# Minibinder design against the DUF2283 domain-containing protein of Corynebacterium aquilae

Target sequence: MSFHVTQNTELDVAYIQLNSNPIAQSREIGQTLIVDVDKFDQAVGVELLSLSHIPLPEDIEKLAHVNKNDVAQLKMGLQTIQRSSVSSGSPTNRSRVDATTQTPTLDPC

Starting binder: SKKSEEKEEEILKALAELYYDDYEEFIEALKAMAKKLTEEEFEKIFEKIIEESGGKESDFKRFRKLFKKIKKQ

A model of the two together, with the target as the first chain:
């Protein structure tokens, strides 16, 4: 399973893994965004070094090709991190979203 | 000194492998290392690893940014 989101609120960082392809290089935007790409220039993962400035998916797509199958997962990962950043006061839970599971994270009782 | 530096080099190589396996554990290990090393020592060790083993320069740039972030805490 290759998609997951890990975040650490103590350090104000997060990582979104989109697939398990080997990383060939990383590309930086400013001081807070790093996109890992494979040898075909396709995104493998995204590292955020600030949870106060969550990029838009299109910002990432300008740096790397995001596979069509990964675009929805990229959006979901960014939204998950953004919700945790905006919901201040609550500890951000480490969350992983398997590509094969549908887990409603905010399902009301 | 030199022997201590060699031990830290081995730890940093293991960190690079851990980064791709488990980001959370990588962050905790890097925090532990930050308690032992200054930024200058960290950078010297990683520069040595790049020169001797052909490690990926992009990995070391991101580890350096994360290390600095940890030191600010």
């Amino acid at each position: 399973m290759s998609f997951h989101v890990t975040q650490n609120t103590e350090l104000d960082v997060a990582y979104i893994q989109l697939n398990s392809n080997p990383i060939a290089q990383s590309r930086e935007i400013g001081q807070t965004l790093i996109v890992d790409v494979d040898k075909f220039d396709q995104a493998v993962g995204v590292e955020l070094l600030s949870l106060s400035h969550i990029p838009l998916p299109e910002d990432i797509e300008k740096l790397a090709h995001v596979n069509k199958n990964d675009v929805a997962q990229l959006k979901m990962g960014l939204q998950t991190i953004q919700r945790s950043s905006v919901s201040s006061g609550s500890p951000t839970n480490r969350s992983r979203v398997d590509a094969t599971t549908q887990t409603p994270t905010l399902d009301p009782c | 000194s030199k022997k201590s530096e060699e031990k830290e080099e081995e730890i940093l190589k293991a960190l690079a492998e851990l980064y791709y396996d488990d980001y959370e554990e990588f962050i905790e290990a890097l925090k532990a290392m930050a308690k032992k090393l200054t930024e200058e020592e960290f950078e010297k060790i990683f520069e040595k690893i790049i020169e001797e083993s052909g490690g990926k320069e992009s990995d070391f740039k991101r580890f350096r940014k994360l290390f600095k972030k940890i030191k600010k805490q």

All structures and binding outcomes here are computed predictions, and none comes from an experiment.

## The region around target Ile23, Asp36 and Glu47

The first candidate puts arginine in place of Tyr19 in binder helix 1. The tyrosine's contacts are unknown because the starting binder cannot be placed reliably on the target. The candidate scores above the start and becomes the running best. Arg19 lies against target Ile23, and its charge may suit the acidic residues nearby.

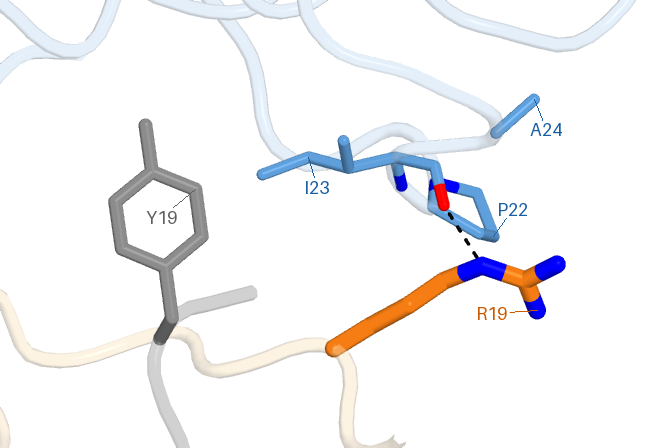
Arginine (orange) in place of Tyr19 (gray), with target Pro22, Ile23 and Ala24 in blue and the old binder overlaid on the new pose. Dashes in these pictures mark polar contacts in a single prediction; the text counts only contacts that most of the models share.

Serine in place of Arg62, in binder helix 4, removes a side chain that rests on target Ile34 and forms salt bridges with target Asp36 and Glu47. This ranks higher and is kept. Ser62 hydrogen-bonds to Glu47, while binder Arg19 takes over both salt bridges, suggesting that the two arginines were competing for one acidic patch.

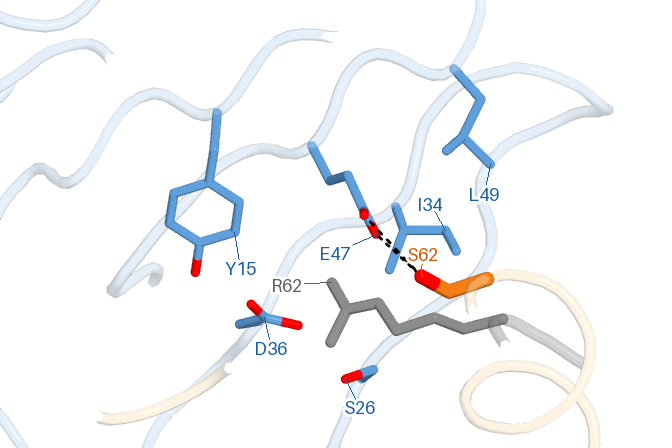
Serine in place of Arg62, near target Ile34, Asp36 and Glu47.

## Binder helices 1, 2 and 4 and the loop beside target Ser26

The next candidate has arginine in place of Tyr23, valine in place of Glu24, phenylalanine in place of Asp59 and proline in place of Lys65. Tyr23 sits against target Thr6, Tyr15 and Glu47, hydrogen-bonding to the glutamate. Glu24 grazes target Thr6, Asp59 grazes target Ser26, and Lys65 meets target Leu49 and hydrogen-bonds to the target's Gln31 backbone. The set is predicted to be very damaging, and no reliable binding arrangement emerges. Losing the tyrosine or putting proline into a helix could each be responsible.

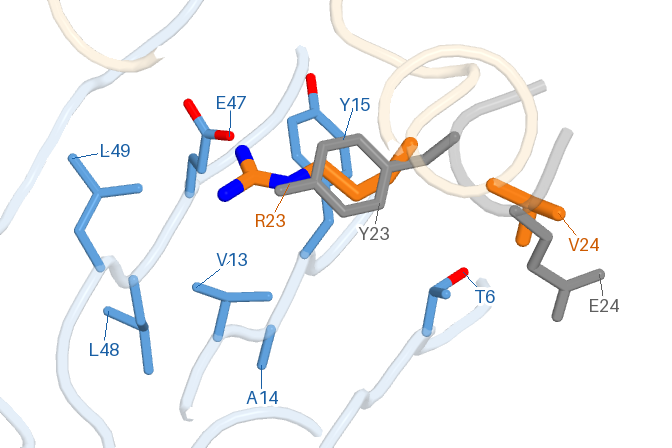
Arginine in place of Tyr23 and valine in place of Glu24, overlaid on the earlier pose near target Thr6, Tyr15 and Glu47.

Another combines phenylalanine in place of Arg19, isoleucine in place of both Tyr20 and Lys65, and histidine in place of Lys69. Alongside the Arg19 and Lys65 contacts above, Tyr20 touches target Ile23, while Lys69 lies on target Leu11 and Val13 and hydrogen-bonds to the target backbone at Leu11 and Leu49. It scores far below the running best and has no dependable pose. Lost salt bridges and hydrogen bonds are plausible causes, though no substitution is isolated.

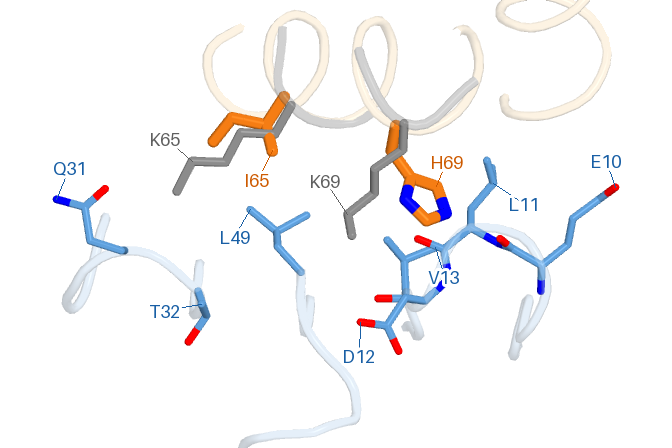
Histidine in place of Lys69 and isoleucine in place of Lys65, overlaid on the earlier pose near target Leu11, Gln31 and Leu49.

Alanine in place of Asp59 trims a loop residue that only brushes target Ser26. The substitution is predicted to be harmless but brings no gain, and it is not kept. Alanine makes the same faint contact, so the carboxylate seems dispensable.

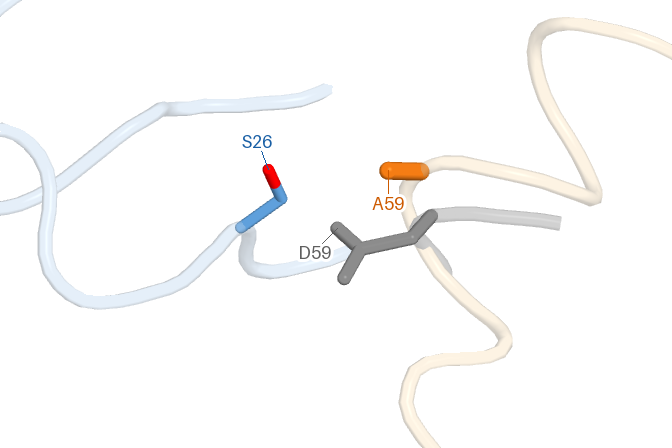
Alanine in place of Asp59, beside target Ser26.

## Target Thr6 and Tyr15 and the surrounding contacts

Aspartate in place of Tyr23 removes the ring that covers target Thr6, Tyr15 and Glu47. This alone is predicted to diminish binding sharply. The binder's placement becomes uncertain, probably because a short acid cannot cover that surface and may repel Glu47.

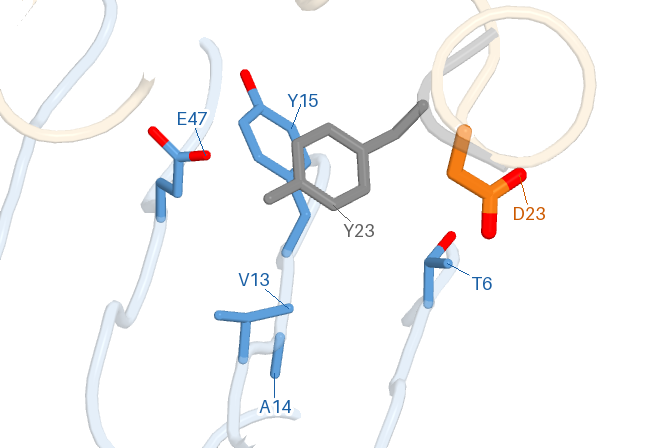
Aspartate in place of Tyr23, overlaid on the earlier pose near target Thr6, Tyr15 and Glu47.

Leucine in place of Tyr23 offers the same target patch a hydrophobic side chain. It ranks far lower than the running best, again without a trustworthy pose. Hydrophobicity alone appears insufficient, since leucine supplies neither the flat ring nor the hydroxyl.

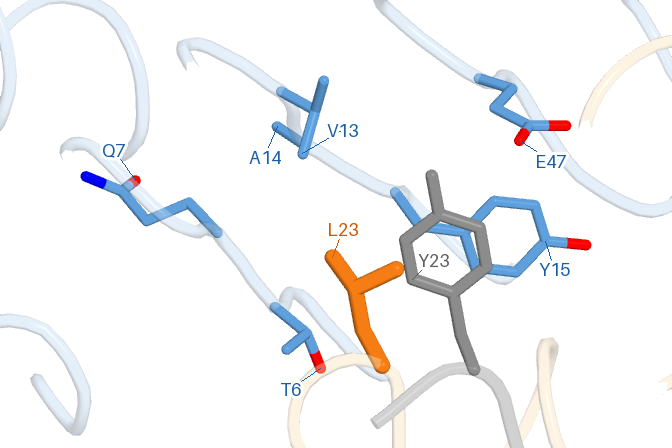
Leucine in place of Tyr23, with target Thr6, Tyr15 and Glu47.

One candidate brings together tyrosine in place of Arg19, histidine in place of Tyr23, alanine in place of Leu66 and asparagine in place of Lys69. Leu66 nestles against target Val13 and Leu49, and the other three make the contacts already described. The combination is predicted to be very harmful and yields no clear complex. Packing and polar contacts change together, so the cause cannot be assigned.

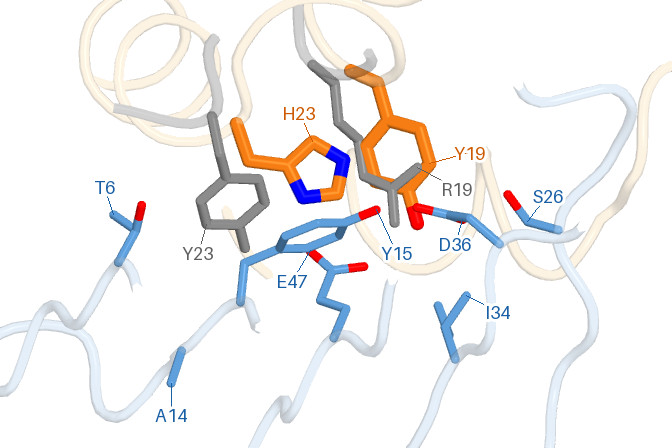
Histidine in place of Tyr23 and tyrosine in place of Arg19, overlaid on the earlier pose near target Tyr15, Asp36 and Glu47.

Next come lysine in place of both Arg19 and Tyr23, aspartate in place of Tyr20, and leucine in place of Lys69. The old residues reach the target's acidic pair, Tyr15, Ile23 and Leu11, among others. This candidate scores far below the running best, and its contacts cannot be read reliably. Losing Tyr23 may be enough, and leucine also lacks the amino group that Lys69 offers the target backbone.

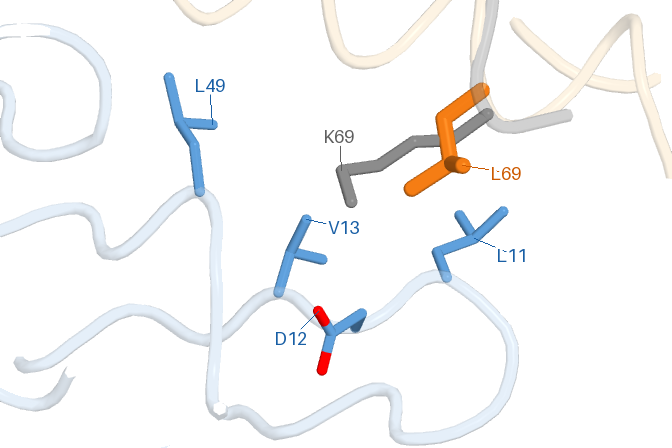
Leucine in place of Lys69, overlaid on the earlier pose near target Leu11, Val13 and Leu49.

## The target stretch from Ser20 to Ser26

A further candidate has alanine in place of both Ile49 and Asp59, arginine in place of Lys56, and glycine in place of Ser58. Ile49 has no lasting target contact, Lys56 skims target Gln25, and Asp59 skims target Ser26, whose backbone hydrogen-bonds to binder Ser58. The set is predicted to be advantageous, and all four substitutions join the running best.

Ala49 and Arg56 make no consistent target contact, and Gly58 only grazes target Ser26 and Ile34. Binder Tyr20, however, gains hydrogen bonds to the target backbone at Ser20 and Asn21. Smaller loop side chains may let the binder settle differently, but the local contacts do not explain the gain.

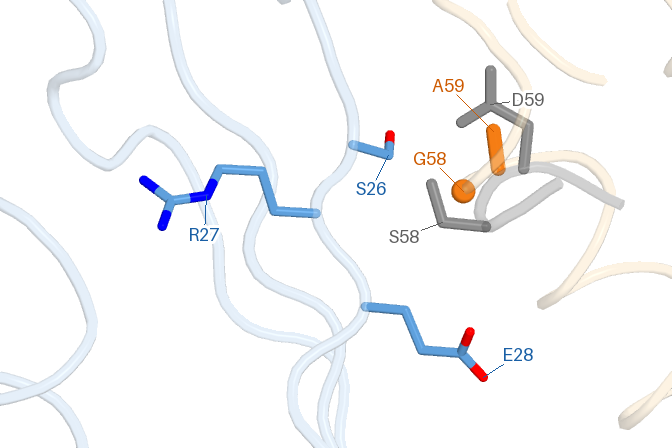
Glycine in place of Ser58 and alanine in place of Asp59, beside target Ser26, Arg27 and Glu28.

Threonine in place of Tyr20 replaces the residue that makes those hydrogen bonds and lies along target Asn21, Pro22 and Ile23. The candidate ranks about level with the running best, which stays unchanged. Thr20 retains only the Ile23 contact, so the tyrosine's extra interactions apparently add little.

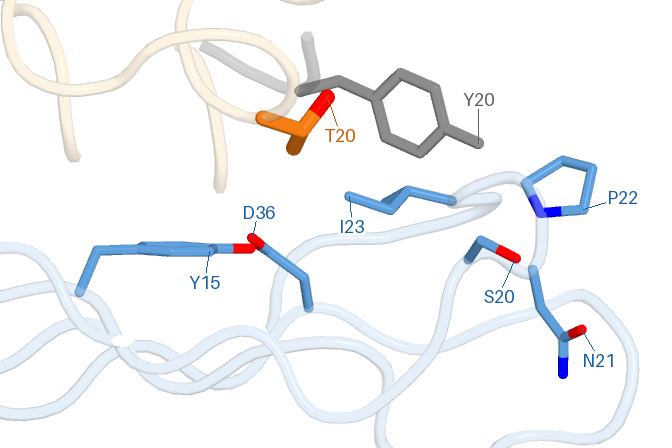
Threonine in place of Tyr20, near target Ser20, Asn21, Pro22 and Ile23.

## The junction of binder helices 1 and 2

Lysine in place of Arg19, isoleucine in place of Tyr23 and methionine in place of Glu24 alter the residues facing the target's acidic pair, Tyr15 and Thr6. Predicted binding is greatly diminished, with no well-defined pose. Given the single substitutions at position 23, the missing tyrosine is the likeliest cause.

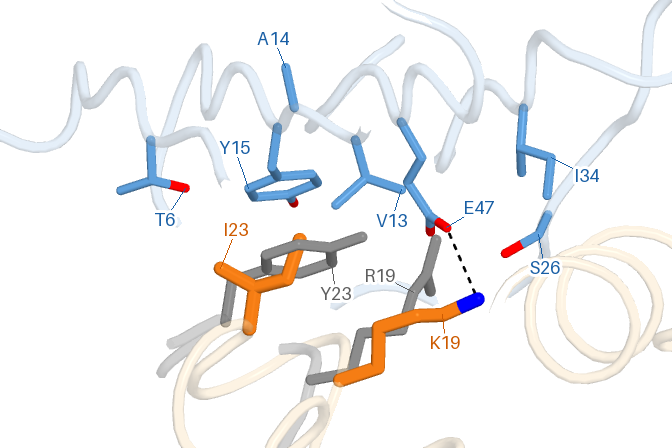
Isoleucine in place of Tyr23 and lysine in place of Arg19, with target Thr6, Tyr15 and Glu47.

Lysine in place of Arg19 appears again, now with alanine in place of Tyr20 and arginine in place of Glu24. The old residues respectively bridge the target's acidic pair, follow target Ser20 to Ile23, and brush target Thr6. This candidate scores far above the running best and replaces it.

Lys19 keeps both salt bridges and also lies against target Tyr15 and Ile23. Ala20 touches Ile23 and hydrogen-bonds through its backbone to target Gln17, while Arg24 only grazes Thr6. Binder Gly58 gains a backbone-to-backbone hydrogen bond with target Ser26, and binder Ala59 reaches Ile23. Binder Lys31 loses a salt bridge to target Glu10, and binder Leu66 leaves target Val13. Smaller side chains at 19 and 20 may allow a closer fit, but the credit belongs to the set.

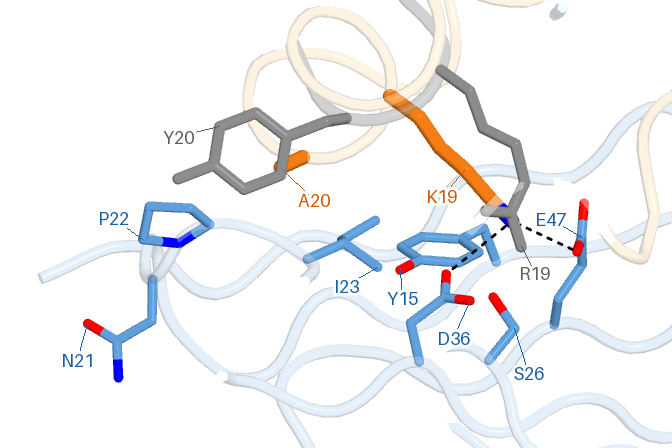
Alanine in place of Tyr20 and lysine in place of Arg19, with target Tyr15, Ile23, Asp36 and Glu47.

Lysine in place of Tyr23 puts a positive charge where the ring meets target Thr6, Tyr15 and Glu47. It is predicted to be highly damaging and leaves no reliable pose. A charge complementary to Glu47 seems unable to stand in for the tyrosine's shape.

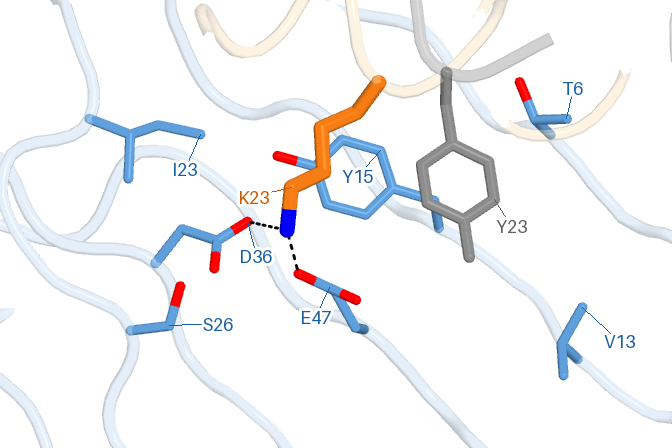
Lysine in place of Tyr23, near target Thr6, Tyr15 and Glu47.

Glutamine in place of Asp22 changes a binder loop residue with no persistent target contact. The candidate ranks far lower. Gln22 likewise has no steady partner, while binder Asp21 gains a hydrogen bond to target Gln17 and binder Ala59 loses target Ile23. These contacts do not explain so large a drop. The aspartate might help shape the turn before binder Tyr23.

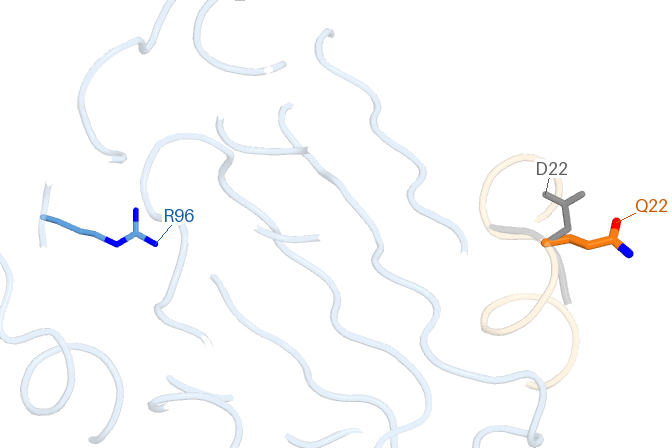
Glutamine in place of Asp22, with target Arg96.

Another candidate carries methionine in place of Lys19, asparagine in place of Tyr23, leucine in place of Phe26 and tyrosine in place of Lys65. Lys19 and Tyr23 both engage target Tyr15 and Glu47, and Phe26 just reaches Glu47. Lys65 now forms a salt bridge with target Glu28 besides its earlier contacts. The set is predicted to be severely harmful, and no firm placement results. Losing both lysine charges may compound the loss of the tyrosine.

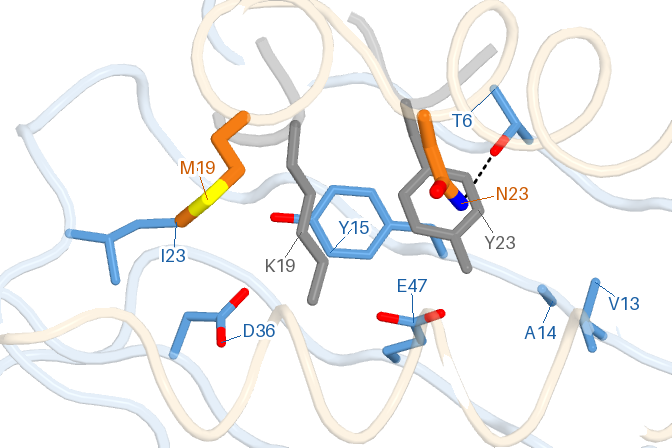
Asparagine in place of Tyr23 and methionine in place of Lys19, with target Tyr15, Asp36 and Glu47.

## Binder helix 4 at target Leu11

Lysine in place of Ile70 replaces a hydrophobic side chain resting on target Leu11. It scores far below the running best, and the pose becomes unreliable. A charged group probably suits this nonpolar contact poorly.

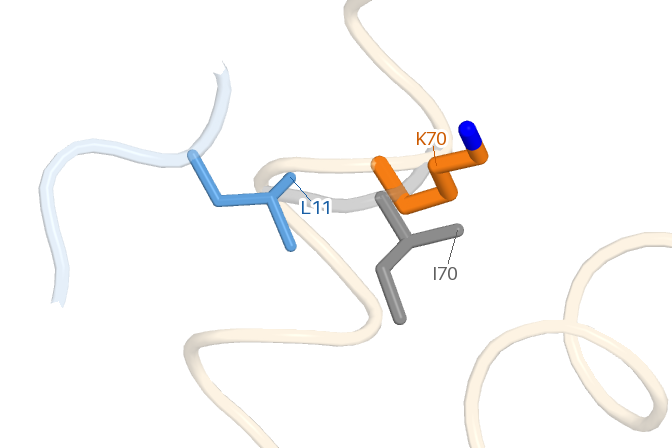
Lysine in place of Ile70, overlaid on the earlier pose beside target Leu11.

## The whole interface

The best design overall ranks far higher than the start and carries Lys19, Ala20, Arg24, Ala49, Arg56, Gly58, Ala59 and Ser62.

Final binder: SKKSEEKEEEILKALAELKADDYREFIEALKAMAKKLTEEEFEKIFEKAIEESGGREGAFKSFRKLFKKIKKQ

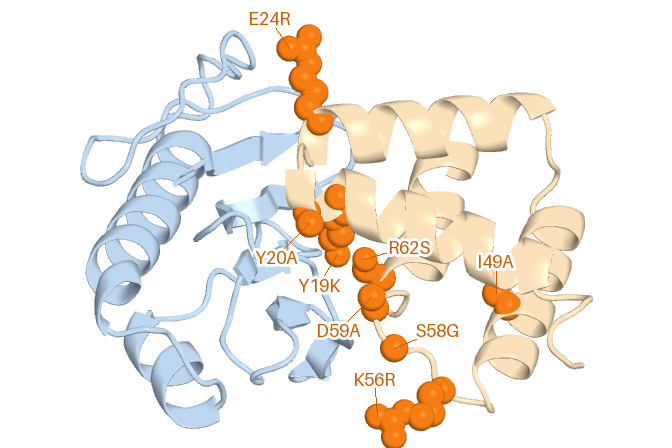
The final complex, with the target pale blue, the binder pale orange and side chains that differ from the start as orange spheres.

The predictions most clearly favor tyrosine at binder position 23, covering target Thr6 and Tyr15 and hydrogen-bonding to target Glu47. They favor a positive residue at 19 for target Asp36 and Glu47, with a small hydrogen-bonding residue at 62 rather than arginine. Small residues at binder positions 20, 58 and 59 accompany backbone hydrogen bonds to target Gln17 and Ser26, although their benefit appears only in combinations.

In the modelled helix 4, hydrophobic Leu66 and Ile70 meet target Leu49 and Leu11, while binder Lys65 and Lys69 hydrogen-bond to the target backbone. Of these four, only Ile70 is tested alone. The predictions argue against replacing Tyr23 with a charged or aliphatic residue, putting lysine at 70, or exchanging Asp22 for glutamine, even though that binder residue has no steady partner on the target.